Nanobody variants against a Coriobacteriia thioredoxin-like fold domain-containing protein

Target: MEIEYITRAGCPSCEAYRRAVIEPLSEEYPGRVRVHRAWDGFMERLNNAERITRVPMVVVTDGGREVMRLLEMPTLERLEDILEPA

Starting nanobody, numbered sequentially along the chain: QVQLQESGGGLVQAGSSLRLACAATGSDFRAYRYGWYRQAPGKQRGMVAIIFVGGTTTYADSVKGRFTISRDNAKNTVYLQMNSLKPEDTATYYCHAKKGPRPGGYGRPPQYWGQGTQVTVSS

Modelled complex:
């Protein structure tokens, strides 16, 4: 499973979350955490079934397929639990 | 195996400072990230601060600007400097260790908890 963080330019809360959660997570799980700007090609592929209507957002993928969207911005610990199944 | 021993807890008045220490033994200290977590009666254990293997830190919003996590690799010790303590900081504080990054790895990295040290902040 992998973490897809969808963000936009000019968003201070997006940057705060990136520094506090996404950056440390990316360091701990190399190659399993990606950051996307809104409306890039990844979002077009992801949106073929359901639209992304707000940013920032966290999406969980498995083999490039969306398996989960998180309604609230998740904690570092929750994302780690998702990446480290028992 | 990593063993973690917390110290430095106590009873203090609001506005005071405390410094917690977590001594780690039994493993390569530098290969682990360390964190402080706290639990008050009737509440779930929550993250307070984490220091990652590379030295990056993150904090709970409720302690930002008041608490500082640090590590001393020569002494195999992690610290939590707690300034401007409030009654709501009252909890048992736990040290946590988790082995650092594993590129493309599967399964849960080894992790360990200390036994906890009590911090009580009176008004």
């Amino acid at each position: 499973m992998e973490i897809e963080y969808i963000t936009r330019a000019g968003c201070p809360s997006c940057e705060a979350y990136r520094r506090a959660v996404i950056e440390p997570l990316s360091e701990e799980y190399p190659g399993r955490v990606r950051v996307h700007r809104a409306w890039d090609g990844f979002m077009e592929r992801l949106n073929n079934a359901e639209r992304i209507t707000r940013v920032p957002m966290v999406v969980v993928t498995d083999g490039g397929r969306e398996v989960m969207r998180l309604l609230e911005m998740p904690t570092l610990e929750r994302l780690e639990d998702i990446l480290e199944p028992a | 195996q990593v063993q973690l021993q917390e110290s430095g807890g106590g009873l203090v008045q609001a506005g005071s400072s405390l410094r917690l220490a977590c001594a780690a033994t039994g493993s390569d200290f530098r290969a682990y990230r360390y964190g402080w977590y706290r639990q008050a009666p009737g509440k779930q254990r929550g993250m307070v601060a984490i220091i990652f293997v590379g030295g990056t830190t993150t904090y709970a919003d409720s302690v930002k600007g008041r608490f500082t996590i640090s590590r001393d690799n020569a002494k195999n010790t992690v610290y939590l400097q707690m300034n401007s303590l409030k009654p709501e900081d009252t909890a048992t504080y736990y040290c946590h260790a988790k082995k650092g990054p594993r590129p493309g790895g599967y399964g849960r990295p080894p992790q360990y908890w200390g036994q906890g040290t009590q911090v009580t902040v009176s008004s």

All structures and binding effects below were predicted rather than measured.

1. The first variant combined p.Arg33Lys (CDR1), p.Ile50Val (CDR2), and p.Gly104Arg and p.Arg108His (CDR3). Arg33 had formed salt bridges with target Glu28 and Glu80, and Arg108 with target Asp81 and Glu84. Ile50 had grazed target Leu76, and Gly104 had no stable contact. Predicted effect on affinity: detrimental. No reliable pose emerged, perhaps because neither lysine nor the mostly neutral histidine reproduces arginine's broad hydrogen bonding to carboxylates.

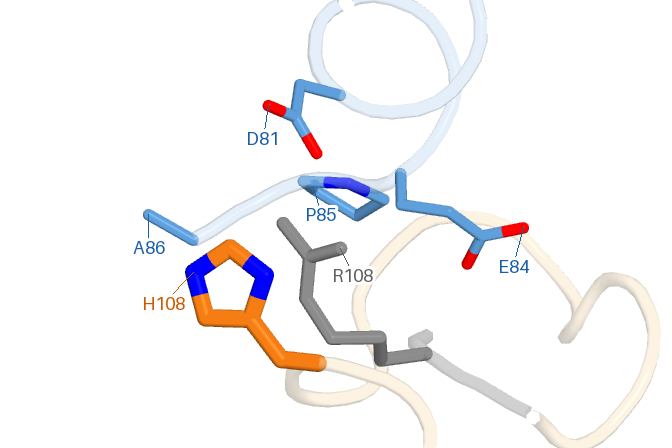
Mutation p.Arg108His near target Asp81 and Glu84, with the old side chain gray, the new one orange and target residues blue. Throughout, dashed lines are the polar contacts of just the one model drawn; the text counts only contacts that most of the models share.

2. In CDR3, p.Gly100Asn, p.Arg108Tyr and p.Pro109Lys replaced a glycine skimming target Glu28, the arginine bridging target Asp81 and Glu84, and a proline resting on that glutamate. For predicted binding, the set was harmful. The complex could not be placed confidently. Tyrosine lacks arginine's charge, and the neighboring lysine apparently did not compensate.

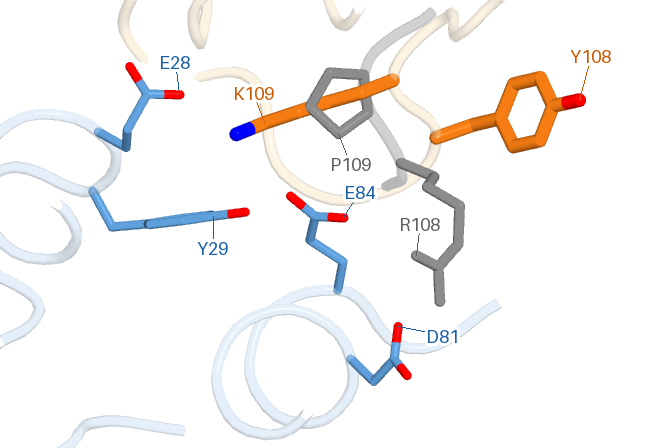
Mutations p.Pro109Lys and p.Arg108Tyr, overlaid on the parent's pose near target Glu28, Asp81 and Glu84.

3. Next came p.Phe52Thr in CDR2, with p.Pro101Leu, p.Gly105Asp and p.Gly107Tyr in CDR3. Phe52 had packed against target Pro24, Glu28 and Leu76, and Pro101 against target Glu28 and Pro30. Gly107 had brushed target Glu84 and Pro85, while Gly105 had no steady partner. The modelled grip loosened. With the pose uncertain, reduced nonpolar packing at 52 and a reshaped CDR3 were both possible causes.

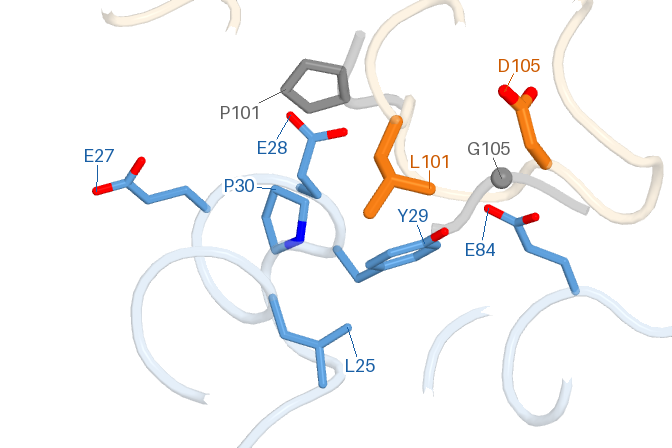
Mutations p.Pro101Leu and p.Gly105Asp, overlaid on the parent's pose near target Glu28, Pro30 and Glu84.

4. Mutations p.Arg33Gln, p.Ile50Leu, p.Pro103Arg and p.Arg108Lys changed both salt-bridging arginines, the light contact with target Leu76, and a CDR3 proline that made no lasting contact. The variant was expected to bind less tightly than the parent. It gave no dependable pose, suggesting that charge added elsewhere could not replace well-placed arginines.

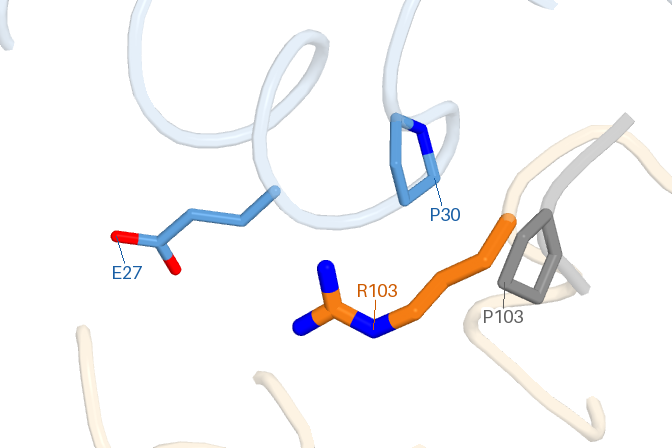
Mutation p.Pro103Arg, overlaid on the parent's pose near target Glu27 and Pro30.

5. This variant carried p.Ala31Leu in CDR1, with p.Lys98Arg, p.Lys99Glu and p.Pro109Ala in CDR3. Lys98 had paired with target Glu80 and Glu84, and Pro109 had leaned on the latter. Ala31 and Lys99 had no steady contacts. Computed affinity came out behind the parent's. The pose was unresolved, but reversing the charge at 99 may have been unfavorable near so acidic a surface.

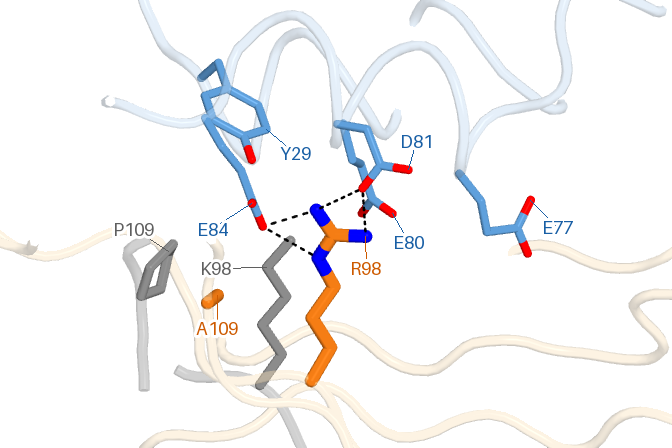
Mutations p.Lys98Arg and p.Pro109Ala near target Glu80, Asp81 and Glu84.

6. Mutations p.Phe52Arg, p.Lys98Arg, p.Gly105Asn and p.Pro109Gly altered the ring against target Pro24, Glu28 and Leu76, the lysine bridging target Glu80 and Glu84, an unengaged glycine, and the proline on target Glu84. In predicted binding, they made the nanobody inferior to the parent. No convincing pose was found. Arginine may have suited the partly nonpolar patch poorly, and glycine may have loosened CDR3.

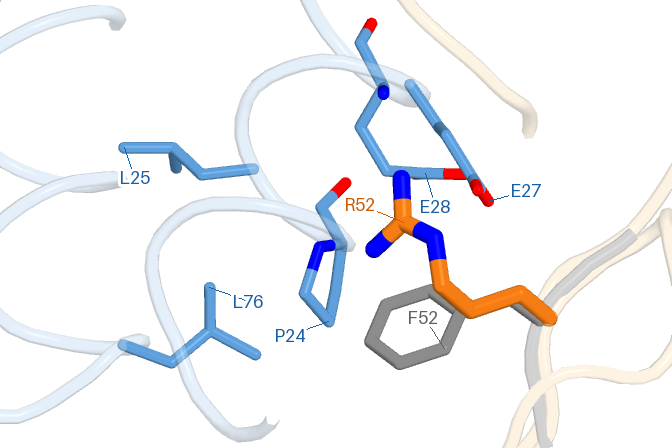
Mutation p.Phe52Arg, overlaid on the parent's pose near target Pro24, Glu28 and Leu76.

7. Mutations p.Gly105Asp and p.Pro109Arg replaced the same unengaged glycine and the proline lying against target Glu84. Predicted effect on affinity: beneficial. Arg109 formed salt bridges with target Glu28, Glu80 and Glu84, while Asp105 found no stable partner. Framework Tyr37 gained packing on target Glu77, and CDR3 Tyr106 on target Arg32. A long cation reaching into the acidic cluster was the likeliest explanation, though it was not tested alone. This variant became the parent.

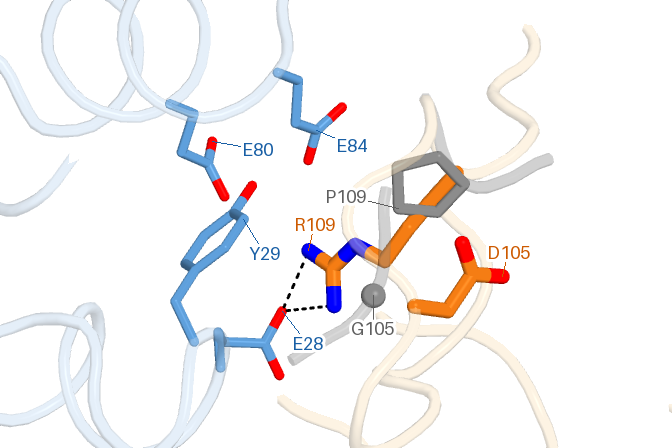
Mutations p.Pro109Arg and p.Gly105Asp near target Glu28, Glu80 and Glu84.

8. The set p.Arg33His, p.Phe52Trp, p.Arg108Asn and p.Arg109Gly changed both arginines paired with target Glu28 and Glu80, the ring on target Pro24 and Glu28, and Arg108, which had hydrogen-bonded to the backbone of target Glu84. For predicted binding, it was very harmful. No credible pose remained. Stripping these charges from the acidic site probably mattered most, obscuring any effect of tryptophan.

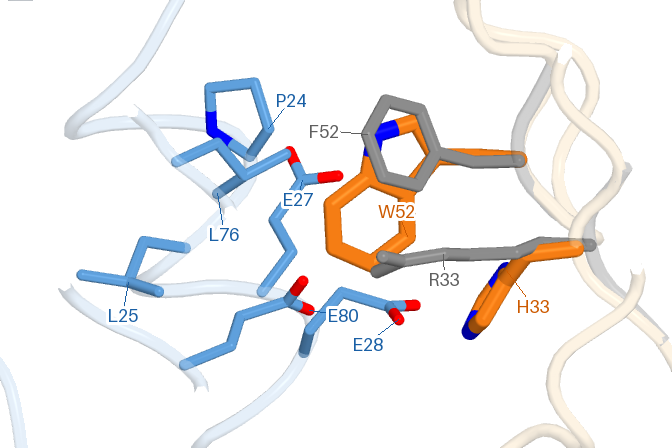
Mutations p.Phe52Trp and p.Arg33His, overlaid on the parent's pose near target Pro24, Glu28 and Glu80.

9. CDR2 received p.Tyr59Gly, and CDR3 p.Tyr106Ile and p.Gly107Gln. Tyr59 had no steady contact, Tyr106 had packed on target Arg32, and Gly107 had grazed target Glu84. The modelled grip tightened. Ile106 nestled against target Tyr29, Arg32 and Glu84, whereas Gly59 and Gln107 made no stable contacts. Arg109 traded its salt bridge to target Glu84 for a hydrogen bond to target Tyr29. The smaller, branched side chain may have seated the loop better. All three mutations were carried forward.

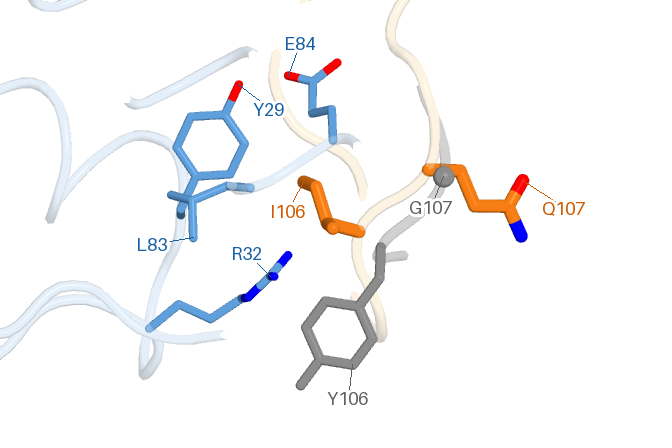
Mutations p.Tyr106Ile and p.Gly107Gln near target Tyr29, Arg32 and Glu84.

10. Mutations p.Arg33Glu and p.Arg108Asn accompanied p.Thr56Arg and p.Thr58Asp in CDR2. Arg33 had bridged target Glu28 and Glu80, and Arg108 target Asp81. Thr56 had skimmed target Glu27, and Thr58 had hydrogen-bonded to the backbone of target Ala20. The variant was expected to bind far less tightly than the parent. Its placement was unreliable. Glutamate at 33 would presumably repel the carboxylates that arginine had attracted.

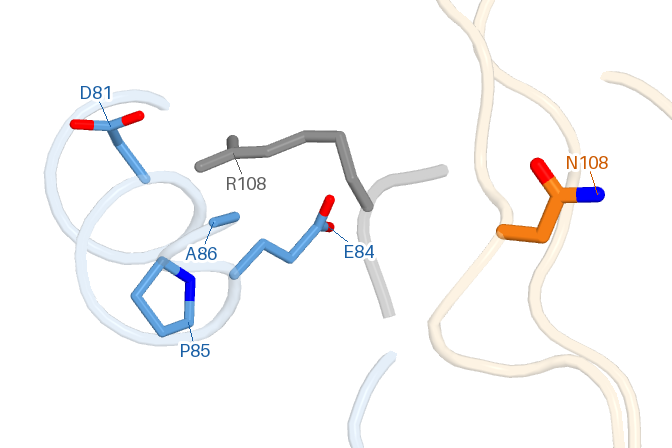
Mutation p.Arg108Asn, overlaid on the parent's pose near target Asp81, Glu84 and Pro85.

11. Mutations p.Arg33Ile, p.Pro101Lys and p.Arg109Leu replaced both arginines bridging target Glu28 and Glu80, and the proline against target Glu28. Computed affinity came out behind the parent's. The nanobody adopted a different pose, with Ile33 on target Glu84, Lys101 paired with target Glu80, and Leu109 disengaged. The arginines had probably helped fix the original orientation.

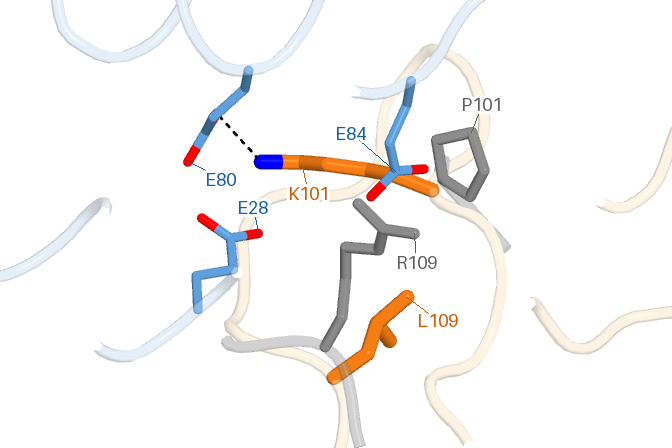
Mutations p.Pro101Lys and p.Arg109Leu near target Glu28, Glu80 and Glu84, with the parent overlaid on the new pose.

12. This variant joined p.Phe52Met and p.Gly54Lys in CDR2 with p.Lys99Arg and p.Gly100Ser in CDR3. Only Phe52 had made steady contacts, with target Pro24 and Glu28. In predicted binding, the variant was superior to the parent. Met52 kept that packing and Lys54 just reached target Glu27, while Arg99 and Ser100 remained unengaged. Thr56 gained a hydrogen bond to target Glu27, and Pro101 packed on target Tyr29. Flexible methionine and added charge may have helped CDR2 settle, but no mutation was isolated. This became the parent.

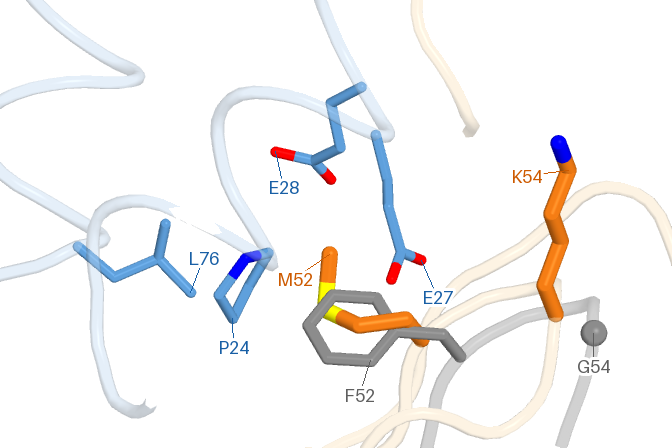
Mutations p.Phe52Met and p.Gly54Lys near target Pro24, Glu27 and Glu28.

13. The pair p.Lys54Ile and p.Arg108His changed a lysine grazing target Glu27 and an arginine that had bridged target Asp81 and Glu84 and hydrogen-bonded to the backbone of target Pro85. Predicted effect on affinity: strongly detrimental. No trustworthy pose emerged. Both mutations removed charge, but Arg108's richer contacts made it the likelier cause.

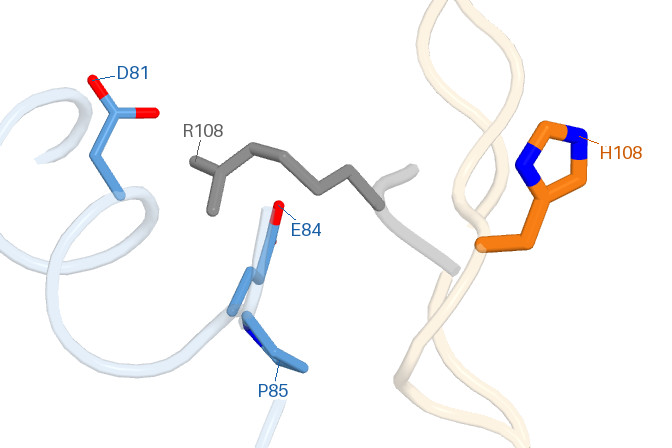
Mutation p.Arg108His near target Asp81, Glu84 and Pro85.

14. Mutations p.Thr56Ala, p.Asp105Leu and p.Arg108Lys altered the hydrogen-bond partner of target Glu27, a residue brushing target Pro85, and the arginine bridging target Asp81 and Glu84. For predicted binding, they were very harmful. Ala56 lost the hydrogen bond, although Lys54 now packed on target Glu27, and Leu105 still only brushed target Pro85. Lys108 formed no salt bridges and merely skimmed target Glu84, Pro85 and Ala86. This suggested that arginine's reach and shape mattered beyond its charge.

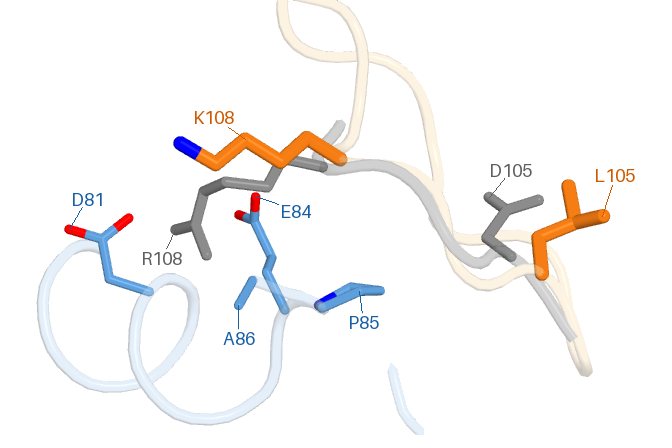
Mutations p.Arg108Lys and p.Asp105Leu near target Asp81, Glu84 and Pro85.

15. Mutations p.Ile50Val, p.Lys54Arg and p.Arg108Trp changed a light contact with target Leu76 and Glu77, another with target Glu27, and again the partner of target Asp81 and Glu84. The modelled grip loosened sharply. The pose could not be established, and tryptophan's bulk was probably no substitute for salt bridges.

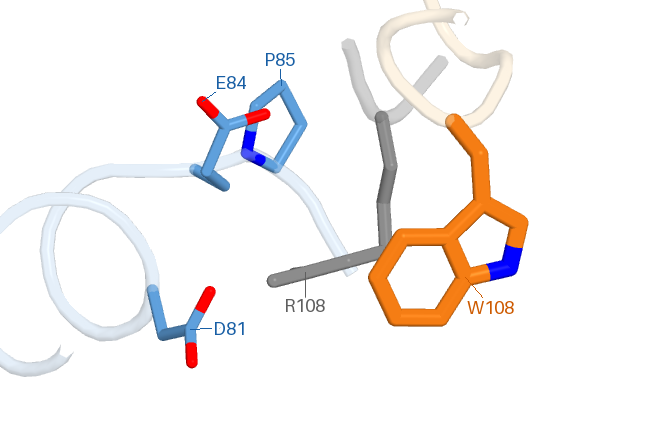
Mutation p.Arg108Trp near target Asp81, Glu84 and Pro85.

16. This variant combined p.Met52Phe, p.Thr56Val, p.Ile106Glu and p.Arg108Leu. Met52 had packed on target Pro24 and Glu28, Thr56 had bonded to target Glu27, Ile106 now only grazed target Pro85, and Arg108 had held target Asp81 and Glu84. The variant was expected to bind far less tightly than the parent. It lacked a reliable pose. Earlier parents had accommodated Phe52, so the lost polar contacts and added acid seemed likelier causes.

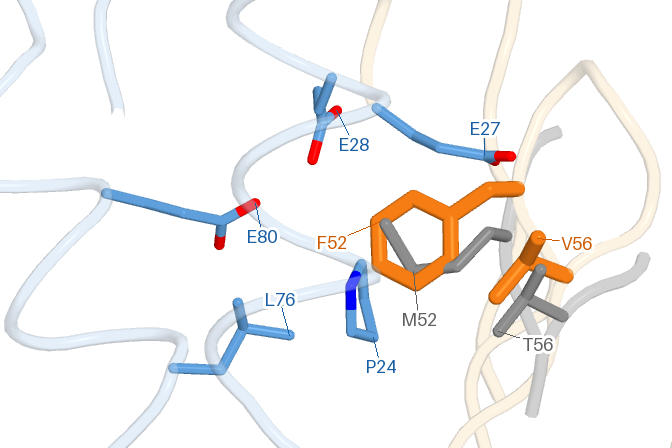
Mutations p.Met52Phe and p.Thr56Val near target Pro24, Glu27 and Glu28.

17. Mutations p.Lys54Arg and p.Arg109His replaced the lysine beside target Glu27 and an arginine that had bridged target Glu28 and Glu80 and hydrogen-bonded to target Tyr29 and Glu84. Computed affinity came out far behind the parent's. Arg54 engaged target Glu27 more closely, but His109 held only target Glu84. Lys98 shifted from target Glu80 to Glu28 and Tyr29, and Arg108 lost its salt bridge to target Glu84. Histidine was probably too short and too weakly charged to sustain the network.

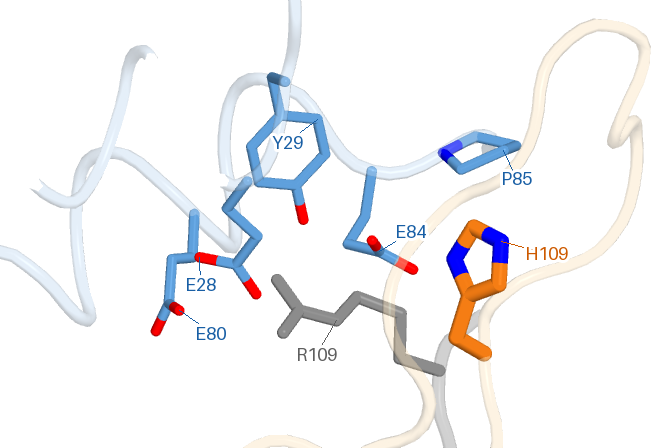
Mutation p.Arg109His near target Glu28, Tyr29, Glu80 and Glu84.

Variant 12, which also carried the mutations of variants 7 and 9, was the best overall. Its interface was modelled confidently, and its predicted binding was far better than the starting nanobody's.

Final sequence: QVQLQESGGGLVQAGSSLRLACAATGSDFRAYRYGWYRQAPGKQRGMVAIIMVKGTTTGADSVKGRFTISRDNAKNTVYLQMNSLKPEDTATYYCHAKRSPRPGDIQRRPQYWGQGTQVTVSS

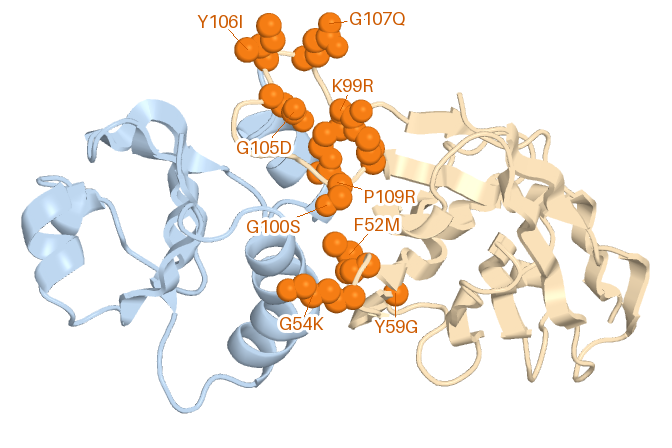
The final complex, with the target pale blue, the nanobody pale orange and side chains that differ from the start as orange spheres.

The predictions favored long, positively charged side chains aimed at the target's acidic cluster. Nanobody Arg33 and Arg109 paired with target Glu28 and Glu80, Lys98 with target Glu80 and Glu84, and Arg108 with target Asp81 and Glu84. Around them, the preferred design placed a sizeable nonpolar residue at 52 against target Pro24 and Glu28, and Pro101 against target Glu28 and Tyr29. Hydroxyl-bearing Tyr37, Thr56 and Thr58 hydrogen-bonded to target Glu77, Glu27 and the Ala20 backbone, respectively.

The predictions argued against replacing Arg33, Arg108 or Arg109, and even variants with lysine at 33 or 108 fared worse. They also disfavored sets that removed the hydroxyl at 56 or put acids at contact positions, although peripheral Asp105 was tolerated. Because mutations always came in groups, each single-position preference remained an inference.